# Shaping a minibinder for a non-specific lipid-transfer protein

How can a binder cover greasy side chains that lie among serines and positively charged lysines? This largely helical site, on a non-specific lipid-transfer protein from Pentapetalae, poses that problem to a 94-residue minibinder. All structures and binding outcomes here are computed, not measured.

Target sequence: MESVAATCVLMILVTSVTNSEATISSCSDVIKNLKPCVNYLMSGSGKPPGPCCSGVKALAAAAATSADKKTACNCIKSTSKSLNINSQLAQALPGNCGISLPISVSPNADCSKVG

Starting binder: SEEEEREVEKLVEELQKLAERFKREKDPEILREFIRRSRAIASRLKARLARRLFLLFIYVIDDVPPELAGEFEEVLQQVLARAAQEEEEEAAAQ

This is the structural model for those sequences.
Amino acid sequence: MESVAATCVLMILVTSVTNSEATISSCSDVIKNLKPCVNYLMSGSGKPPGPCCSGVKALAAAAATSADKKTACNCIKSTSKSLNINSQLAQALPGNCGISLPISVSPNADCSKVG
Amino acid sequence: SEEEEREVEKLVEELQKLAERFKREKDPEILREFIRRSRAIASRLKARLARRLFLLFIYVIDDVPPELAGEFEEVLQQVLARAAQEEEEEAAAQ
Repeated sequence: MESVAATCVLMILVTSVTNSEATISSCSDVIKNLKPCVNYLMSGSGKPPGPCCSGVKALAAAAATSADKKTACNCIKSTSKSLNINSQLAQALPGNCGISLPISVSPNADCSKVG
Repeated sequence: SEEEEREVEKLVEELQKLAERFKREKDPEILREFIRRSRAIASRLKARLARRLFLLFIYVIDDVPPELAGEFEEVLQQVLARAAQEEEEEAAAQ
């Protein structure tokens, strides 16, 4: 009985650690994922680079909680304003990567509604 | 002033050299100095220079060691706020 309980606790801890590793804890985490998109979103045209789409996918997978999504949303909003990101390219980015994002990539996003 | 912006621009150019050196050497102490100098000028940045410095933060971000992650994030947020404020004010003036 004690061995079974210890096994269950270990499974819970492993699951929690895995989920924590998939979370978004800072704007640095968001920027690391979207870094390959920056040049494209500032001055590019056409199709996003492959690494950019990979980063968008990773961000979508990592945004597990409402808090994660709000953190990502606020970071993306600030970064978009700071870098004068092309809003049309940013809005089209999930679709151009074939991805459904729960997070707005617009400088005008209402991050209080994410979640 | 124009003279103050020219002075800050020279400091940002020095930070660019530090960032390039850090990418080559990967020595955490070089990044610590980059963060320290960035923090020292953060309040003096106008939008153009804040954007340049923010791009340097993006440039080095993949190589930030865990022991510097907190300091890096703190200053990154300060620089980002300066860049966003200046751009927002400029947009509103149009």

Each trial makes one or more replacements in the reference, the best binder so far, and is judged against it.

## Trial 1

Q: Binder Ala83, in helix 4, rests against target Ser82. Does Ala83Gly improve predicted affinity?

A: No, predicted affinity is steady, and the reference stays. Glycine only grazes Ser82, suggesting that the alanine methyl contributes little.

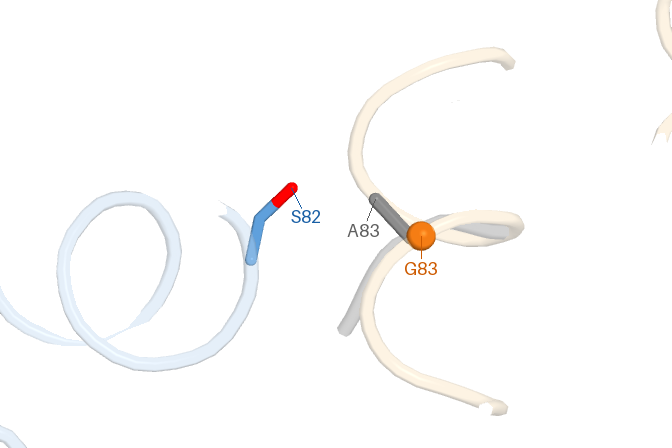
Ala83Gly beside target Ser82, with the old side chain gray, the new one orange and target residues blue. Throughout, dashed lines are the polar contacts of just the one model drawn; only those that persist from model to model count as bonds in the text.

## Trial 2

Q: Binder Ile58, in helix 3, lies against target Lys35 and hydrogen-bonds to it through the backbone. Does Ile58Ala strengthen, weaken or preserve modelled binding?

A: It weakens it greatly, by this prediction. No reliable bound arrangement emerges, so new contacts are unknown. Alanine probably leaves too little hydrocarbon against the long lysine side chain.

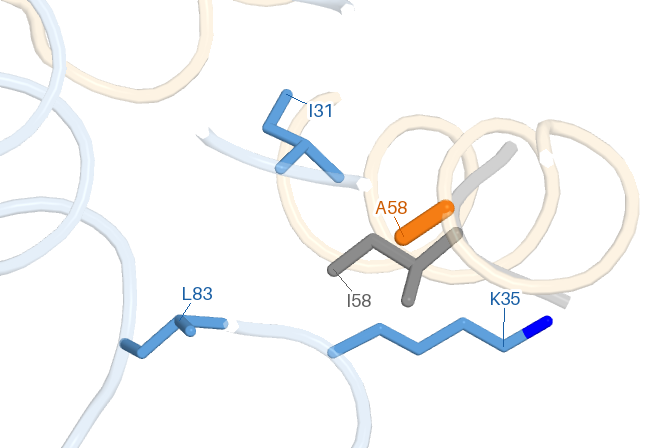
Ile58Ala with target Ile31, Lys35 and Leu83.

## Trial 3

Q: Binder Arg51, in helix 3, hydrogen-bonds to the backbone of target Ser82. Evaluate Arg51His: better binder, worse or equivalent?

A: A worse predicted binder. Histidine keeps that bond and adds contact with target Leu83, so the contacts do not explain the decline.

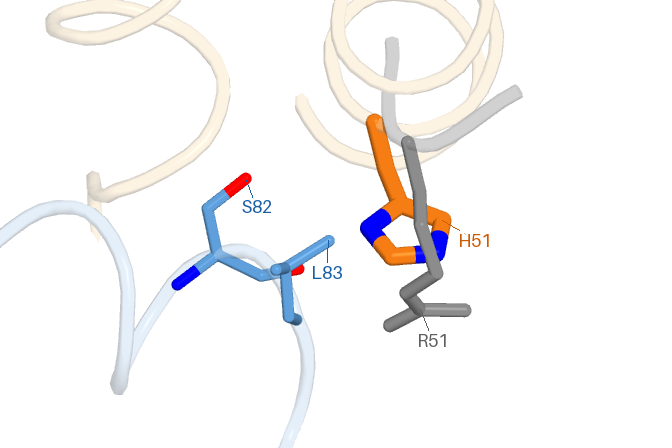
Arg51His with target Ser82 and Leu83.

## Trial 4

Q: Binder Leu80, in helix 4, touches target Ser78 and makes a backbone hydrogen bond to Ser82. Does Leu80Met improve predicted affinity?

A: Yes, predicted affinity improves, and this becomes the reference. Methionine keeps both interactions and reaches target Cys27 and Thr79, while binder Ala84 gains contact with target Lys81. The longer, flexible side chain seems to fit well in this setting.

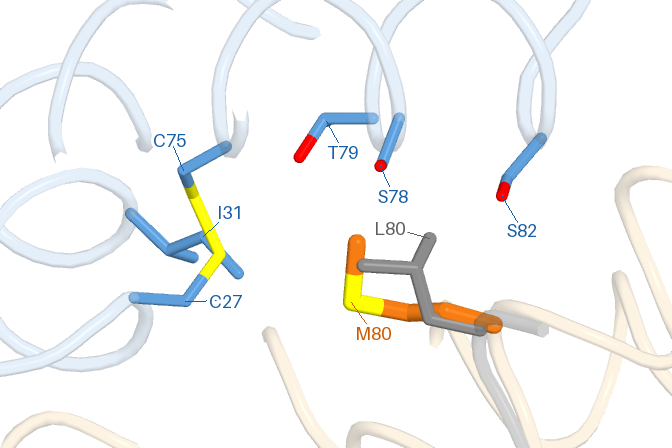
Leu80Met with target Cys27, Ile31, Cys75, Ser78, Thr79 and Ser82.

## Trial 5

Q: Binder Ile58 touches target Ile31 and Lys35. In helix 4, binder Glu73 touches target Ser26 and hydrogen-bonds to Cys27 and Ser28, and binder Ala84 meets target Lys81. Do Ile58Thr, Glu73Asp and Ala84Pro together strengthen, weaken or preserve modelled binding?

A: They weaken it sharply in the prediction, leaving no trustworthy complex. Threonine is more polar, aspartate has less reach and proline disrupts helices. Any of these could be responsible.

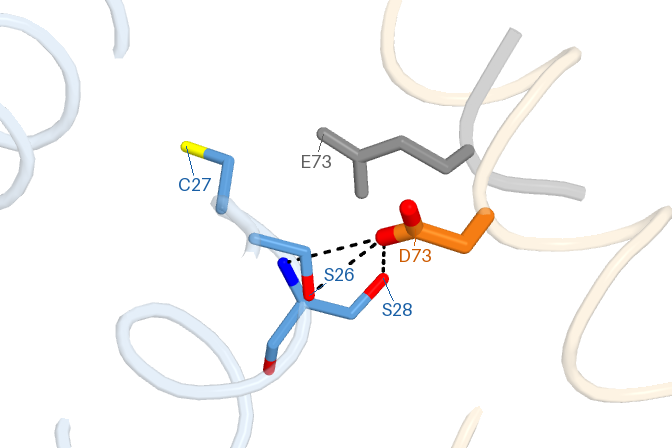
Glu73Asp with target Ser26, Cys27 and Ser28.

## Trial 6

Q: Binder Ala83 and Ala84 touch target Ser82 and Lys81, respectively. Evaluate Ala83Leu with Ala84Gly: better, worse or equivalent?

A: A far worse predicted binder. Leucine still meets Ser82, but glycine holds no lasting contact. Binder Arg51 also loses target Leu83, and binder Leu76 loses target Ile31. Added bulk or a looser helix may shift the interface.

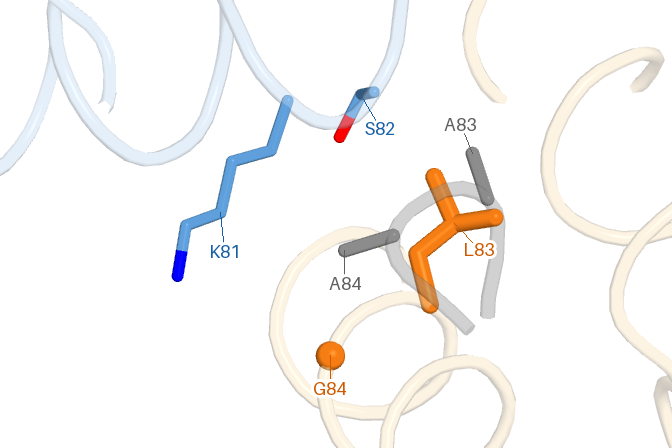
Ala83Leu and Ala84Gly with target Lys81 and Ser82.

## Trial 7

Q: Binder Phe54, in helix 3, covers target Ile31, Thr79, Ser82 and Leu83. Does Phe54Thr improve predicted affinity?

A: No, predicted affinity is about the same, and the reference stays. Threonine touches only Leu83. Neighboring contacts rearrange, with binder Met80 gaining target Ile31 and Ser82 but losing Cys27, which may partly compensate for the missing ring.

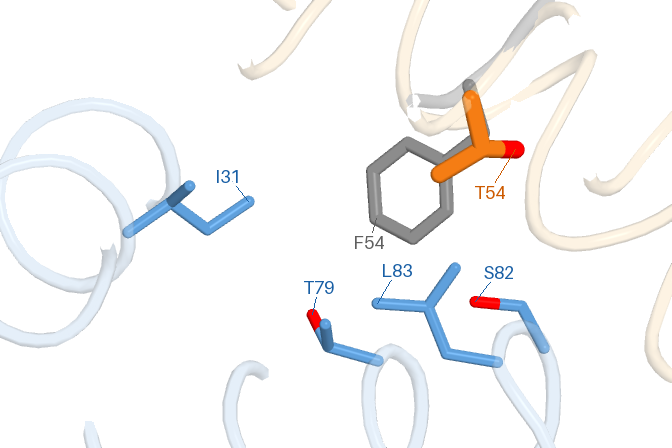
Phe54Thr with target Ile31, Thr79, Ser82 and Leu83.

## Trial 8

Q: Binder Glu87, in helix 4, has no lasting target contact. Does Glu87Ala strengthen, weaken or preserve modelled binding?

A: It strengthens it, by this prediction, and joins the reference. Alanine merely brushes target Lys81 and Asn84, and binder Arg51 loses its hydrogen bond to target Ser82. These contacts do not explain the gain, though alanine's preference for helices might contribute.

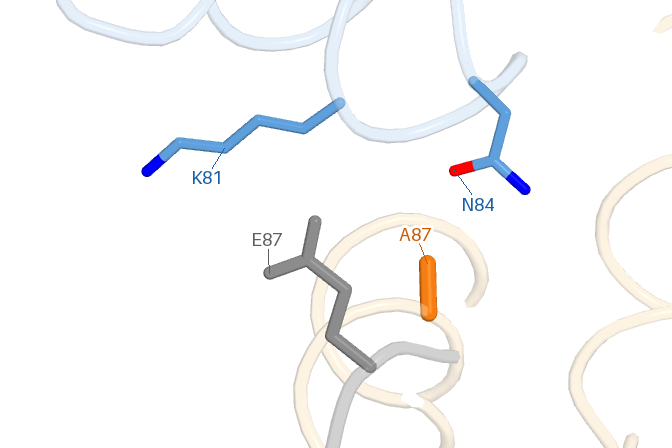
Glu87Ala with target Lys81 and Asn84.

## Trial 9

Q: Binder Phe54 covers target Ile31, Thr79, Ser82 and Leu83. Binder Asp62, in a loop, forms a salt bridge with target Lys35, and binder Leu76, in helix 4, touches target Ser28 and Ile31. Evaluate Phe54Leu, Asp62Gly and Leu76Tyr together: better, worse or equivalent?

A: A much worse predicted binder. Leucine keeps only Leu83, glycine loses the salt bridge, and tyrosine meets target Cys27 and Ile31. Since losing the phenyl ring is tolerated in trial 7, the missing charge or the bulky tyrosine seems the likelier cause.

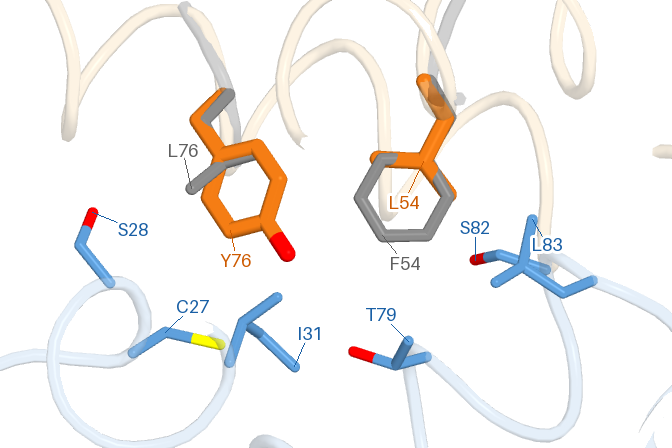
Phe54Leu and Leu76Tyr with target Cys27, Ser28, Ile31, Thr79, Ser82 and Leu83.

## Trial 10

Q: Binder Tyr59, in helix 3, makes a backbone hydrogen bond to target Lys35. In helix 4, binder Gln77 grazes target Cys27, while binder Met80 touches target Cys27 and Ser78 and hydrogen-bonds to Ser82. Do Tyr59Trp, Gln77Met and Met80Tyr improve predicted affinity?

A: No, predicted affinity drops steeply, and the binder cannot be placed reliably. A rigid ring at position 80 may crowd the interface, but the three effects cannot be separated.

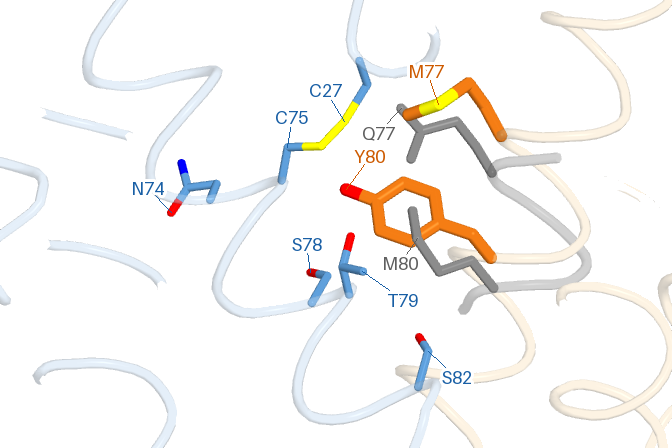
Met80Tyr and Gln77Met with target Cys27, Asn74, Cys75, Ser78, Thr79 and Ser82.

## Trial 11

Q: Binder Glu20, in helix 1, has no persistent target contact. Binder Met80 meets target Cys27, Ser78 and Ser82, and binder Ala83 also meets Ser82. Do Glu20Arg, Met80Leu and Ala83Gly strengthen, weaken or preserve modelled binding?

A: They strengthen it, by this prediction, and all three enter the reference. Arginine finds no stable partner on the target, the restored leucine touches target Ser78 and Thr79, and glycine skims Ser82. The contacts offer no clear explanation, and no single replacement can take the credit.

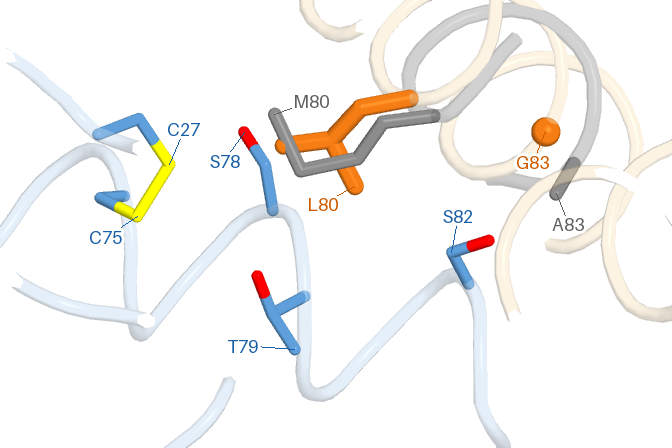
Met80Leu and Ala83Gly with target Cys27, Cys75, Ser78, Thr79 and Ser82.

## Trial 12

Q: Binder Glu3, in helix 1, makes no lasting target contact, and binder Phe54 now covers target Ile31, Thr79 and Leu83. Evaluate Glu3Pro with Phe54Thr: better, worse or equivalent?

A: A better predicted binder, and both are carried forward. Proline stays out of the interface, while threonine touches Leu83 and hydrogen-bonds to target Ser82. Binder Tyr59 regains a backbone bond to target Lys35 lost in trial 11. These bonds may help, but Phe54Thr alone is neutral in trial 7, so proline or the changed surroundings may matter.

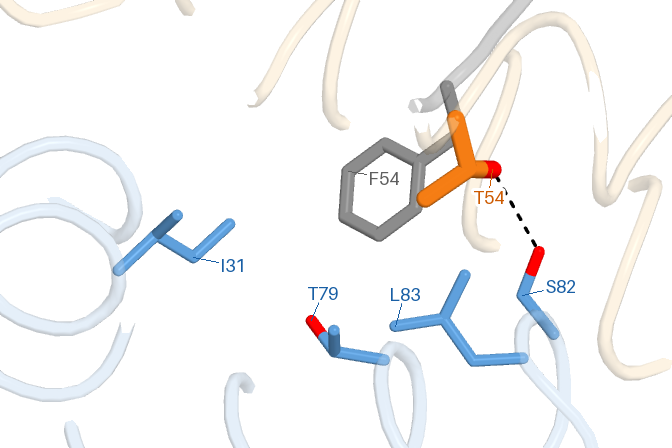
Phe54Thr with target Ile31, Thr79, Ser82 and Leu83.

## Trial 13

Q: Binder Arg51 touches target Leu83, and binder Phe72, in helix 4, grazes target Ser28. Binder Glu73 hydrogen-bonds to target Cys27 and Ser28. Do Arg51Met, Phe72Leu and Glu73Ser improve predicted affinity?

A: No, predicted affinity falls heavily, with no dependable bound structure. Serine is probably too short to reproduce the glutamate's bonds, though the other replacements may contribute.

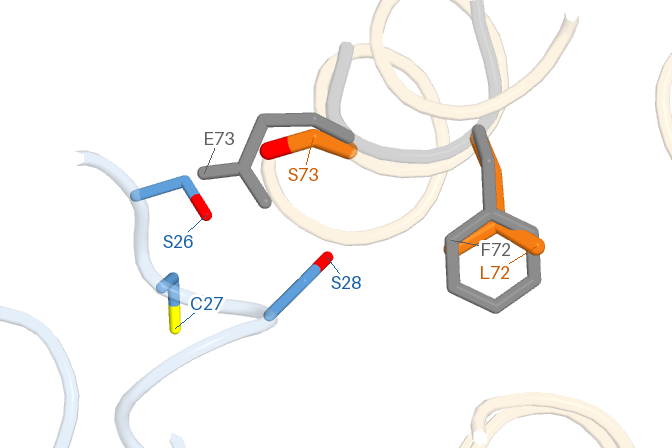
Glu73Ser and Phe72Leu laid onto the reference's pose, with target Ser26, Cys27 and Ser28.

## Trial 14

Q: Binder Leu76 sits against target Ile31. Does Leu76Lys strengthen, weaken or preserve modelled binding?

A: It weakens it severely, by this prediction, and no convincing complex forms. The likely cost is burying a charge against a hydrophobic side chain, on a face already bearing lysines.

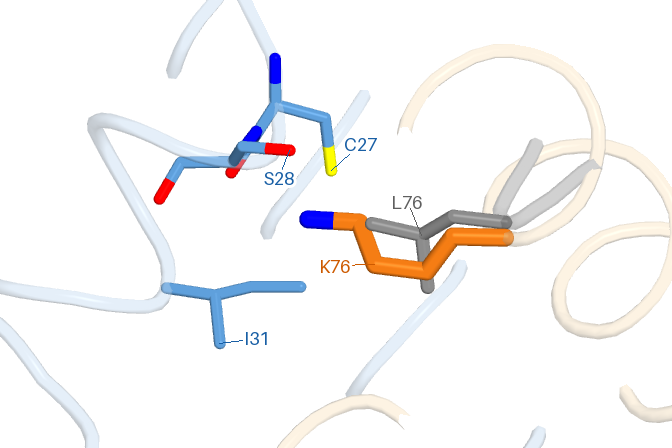
Leu76Lys laid onto the reference's pose, with target Cys27, Ser28 and Ile31.

## Trial 15

Q: Binder Glu73 touches target Ser26 and Cys27, and hydrogen-bonds to the Cys27 and Ser28 backbone and the Ser28 side chain. Evaluate Glu73Trp: better, worse or equivalent?

A: A far worse predicted binder. Tryptophan lies against Cys27 and Ser28 without those bonds. Binder Ile61 loses target Ser28, and binder Leu76 loses target Ile31. Bulk apparently cannot substitute for a well-placed carboxylate.

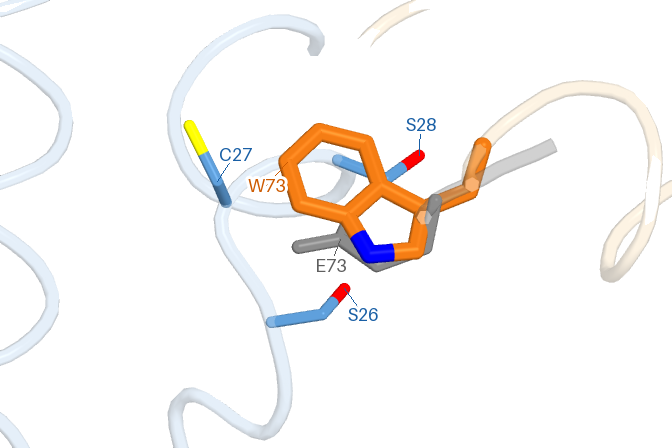
Glu73Trp with target Ser26, Cys27 and Ser28.

## Trial 16

Q: Binder Tyr59 hydrogen-bonds through its backbone to target Lys35. Does Tyr59Asp improve predicted affinity?

A: No, predicted affinity holds level, and the reference stays. Aspartate keeps the bond, probably because a backbone interaction depends little on the side chain.

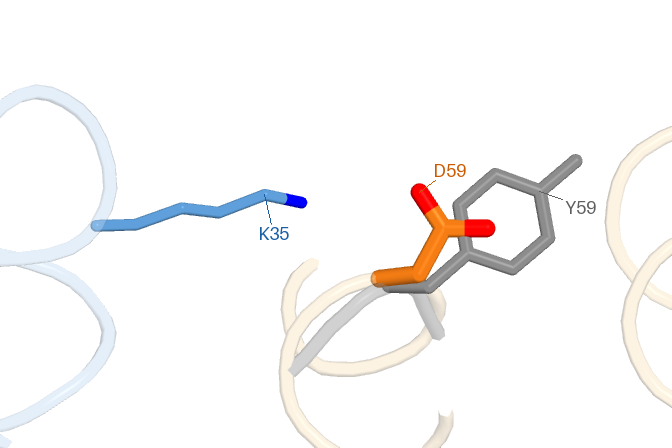
Tyr59Asp with target Lys35.

## The overall best design

The reference from trial 12 is predicted to bind far better than the start, in a confidently modelled complex. It carries Glu3Pro, Glu20Arg, Phe54Thr, Ala83Gly and Glu87Ala.

Final binder: SEPEEREVEKLVEELQKLARRFKREKDPEILREFIRRSRAIASRLKARLARRLTLLFIYVIDDVPPELAGEFEEVLQQVLARGAQEAEEEAAAQ

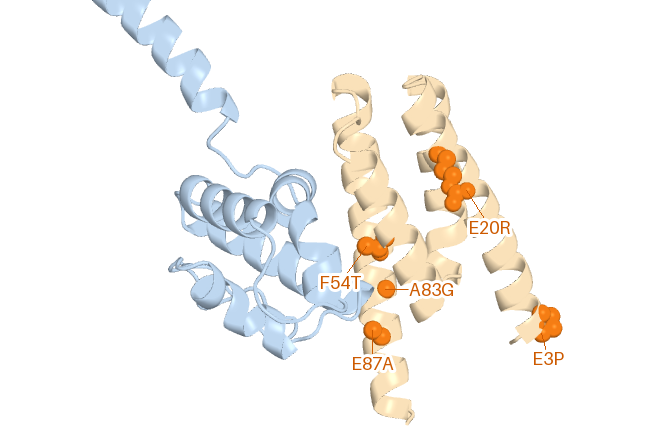
The whole final complex, target pale blue and binder pale orange, with side chains that differ from the start as orange spheres.

## What this target wants

The predictions favor aliphatic side chains on binder helices 3 and 4. Binder Ile58, Ile61 and Leu76 gather around target Ile31, and binder Leu55 covers target Met42 and Leu83. Of these, only positions 58 and 76 are tested directly. Binder position 80 accepts leucine or methionine.

Around this core, the predictions favor glutamate at binder position 73, bonding to target Cys27 and Ser28, and arginine over histidine at 51. Binder Asp62 and Glu88 pair with target Lys35 and Lys81, though neither is tested alone. On the binder, threonine suits position 54, small residues suit 83 and 87, and 59 tolerates tyrosine or aspartate.

The predictions argue against shrinking binder Ile58 to alanine, putting a positive charge at 76, or trading the hydrogen bonds of 73 for bulk. Glycine or proline at 84 and tyrosine at 76 or 80 also warrant caution, although these are tested only alongside other replacements.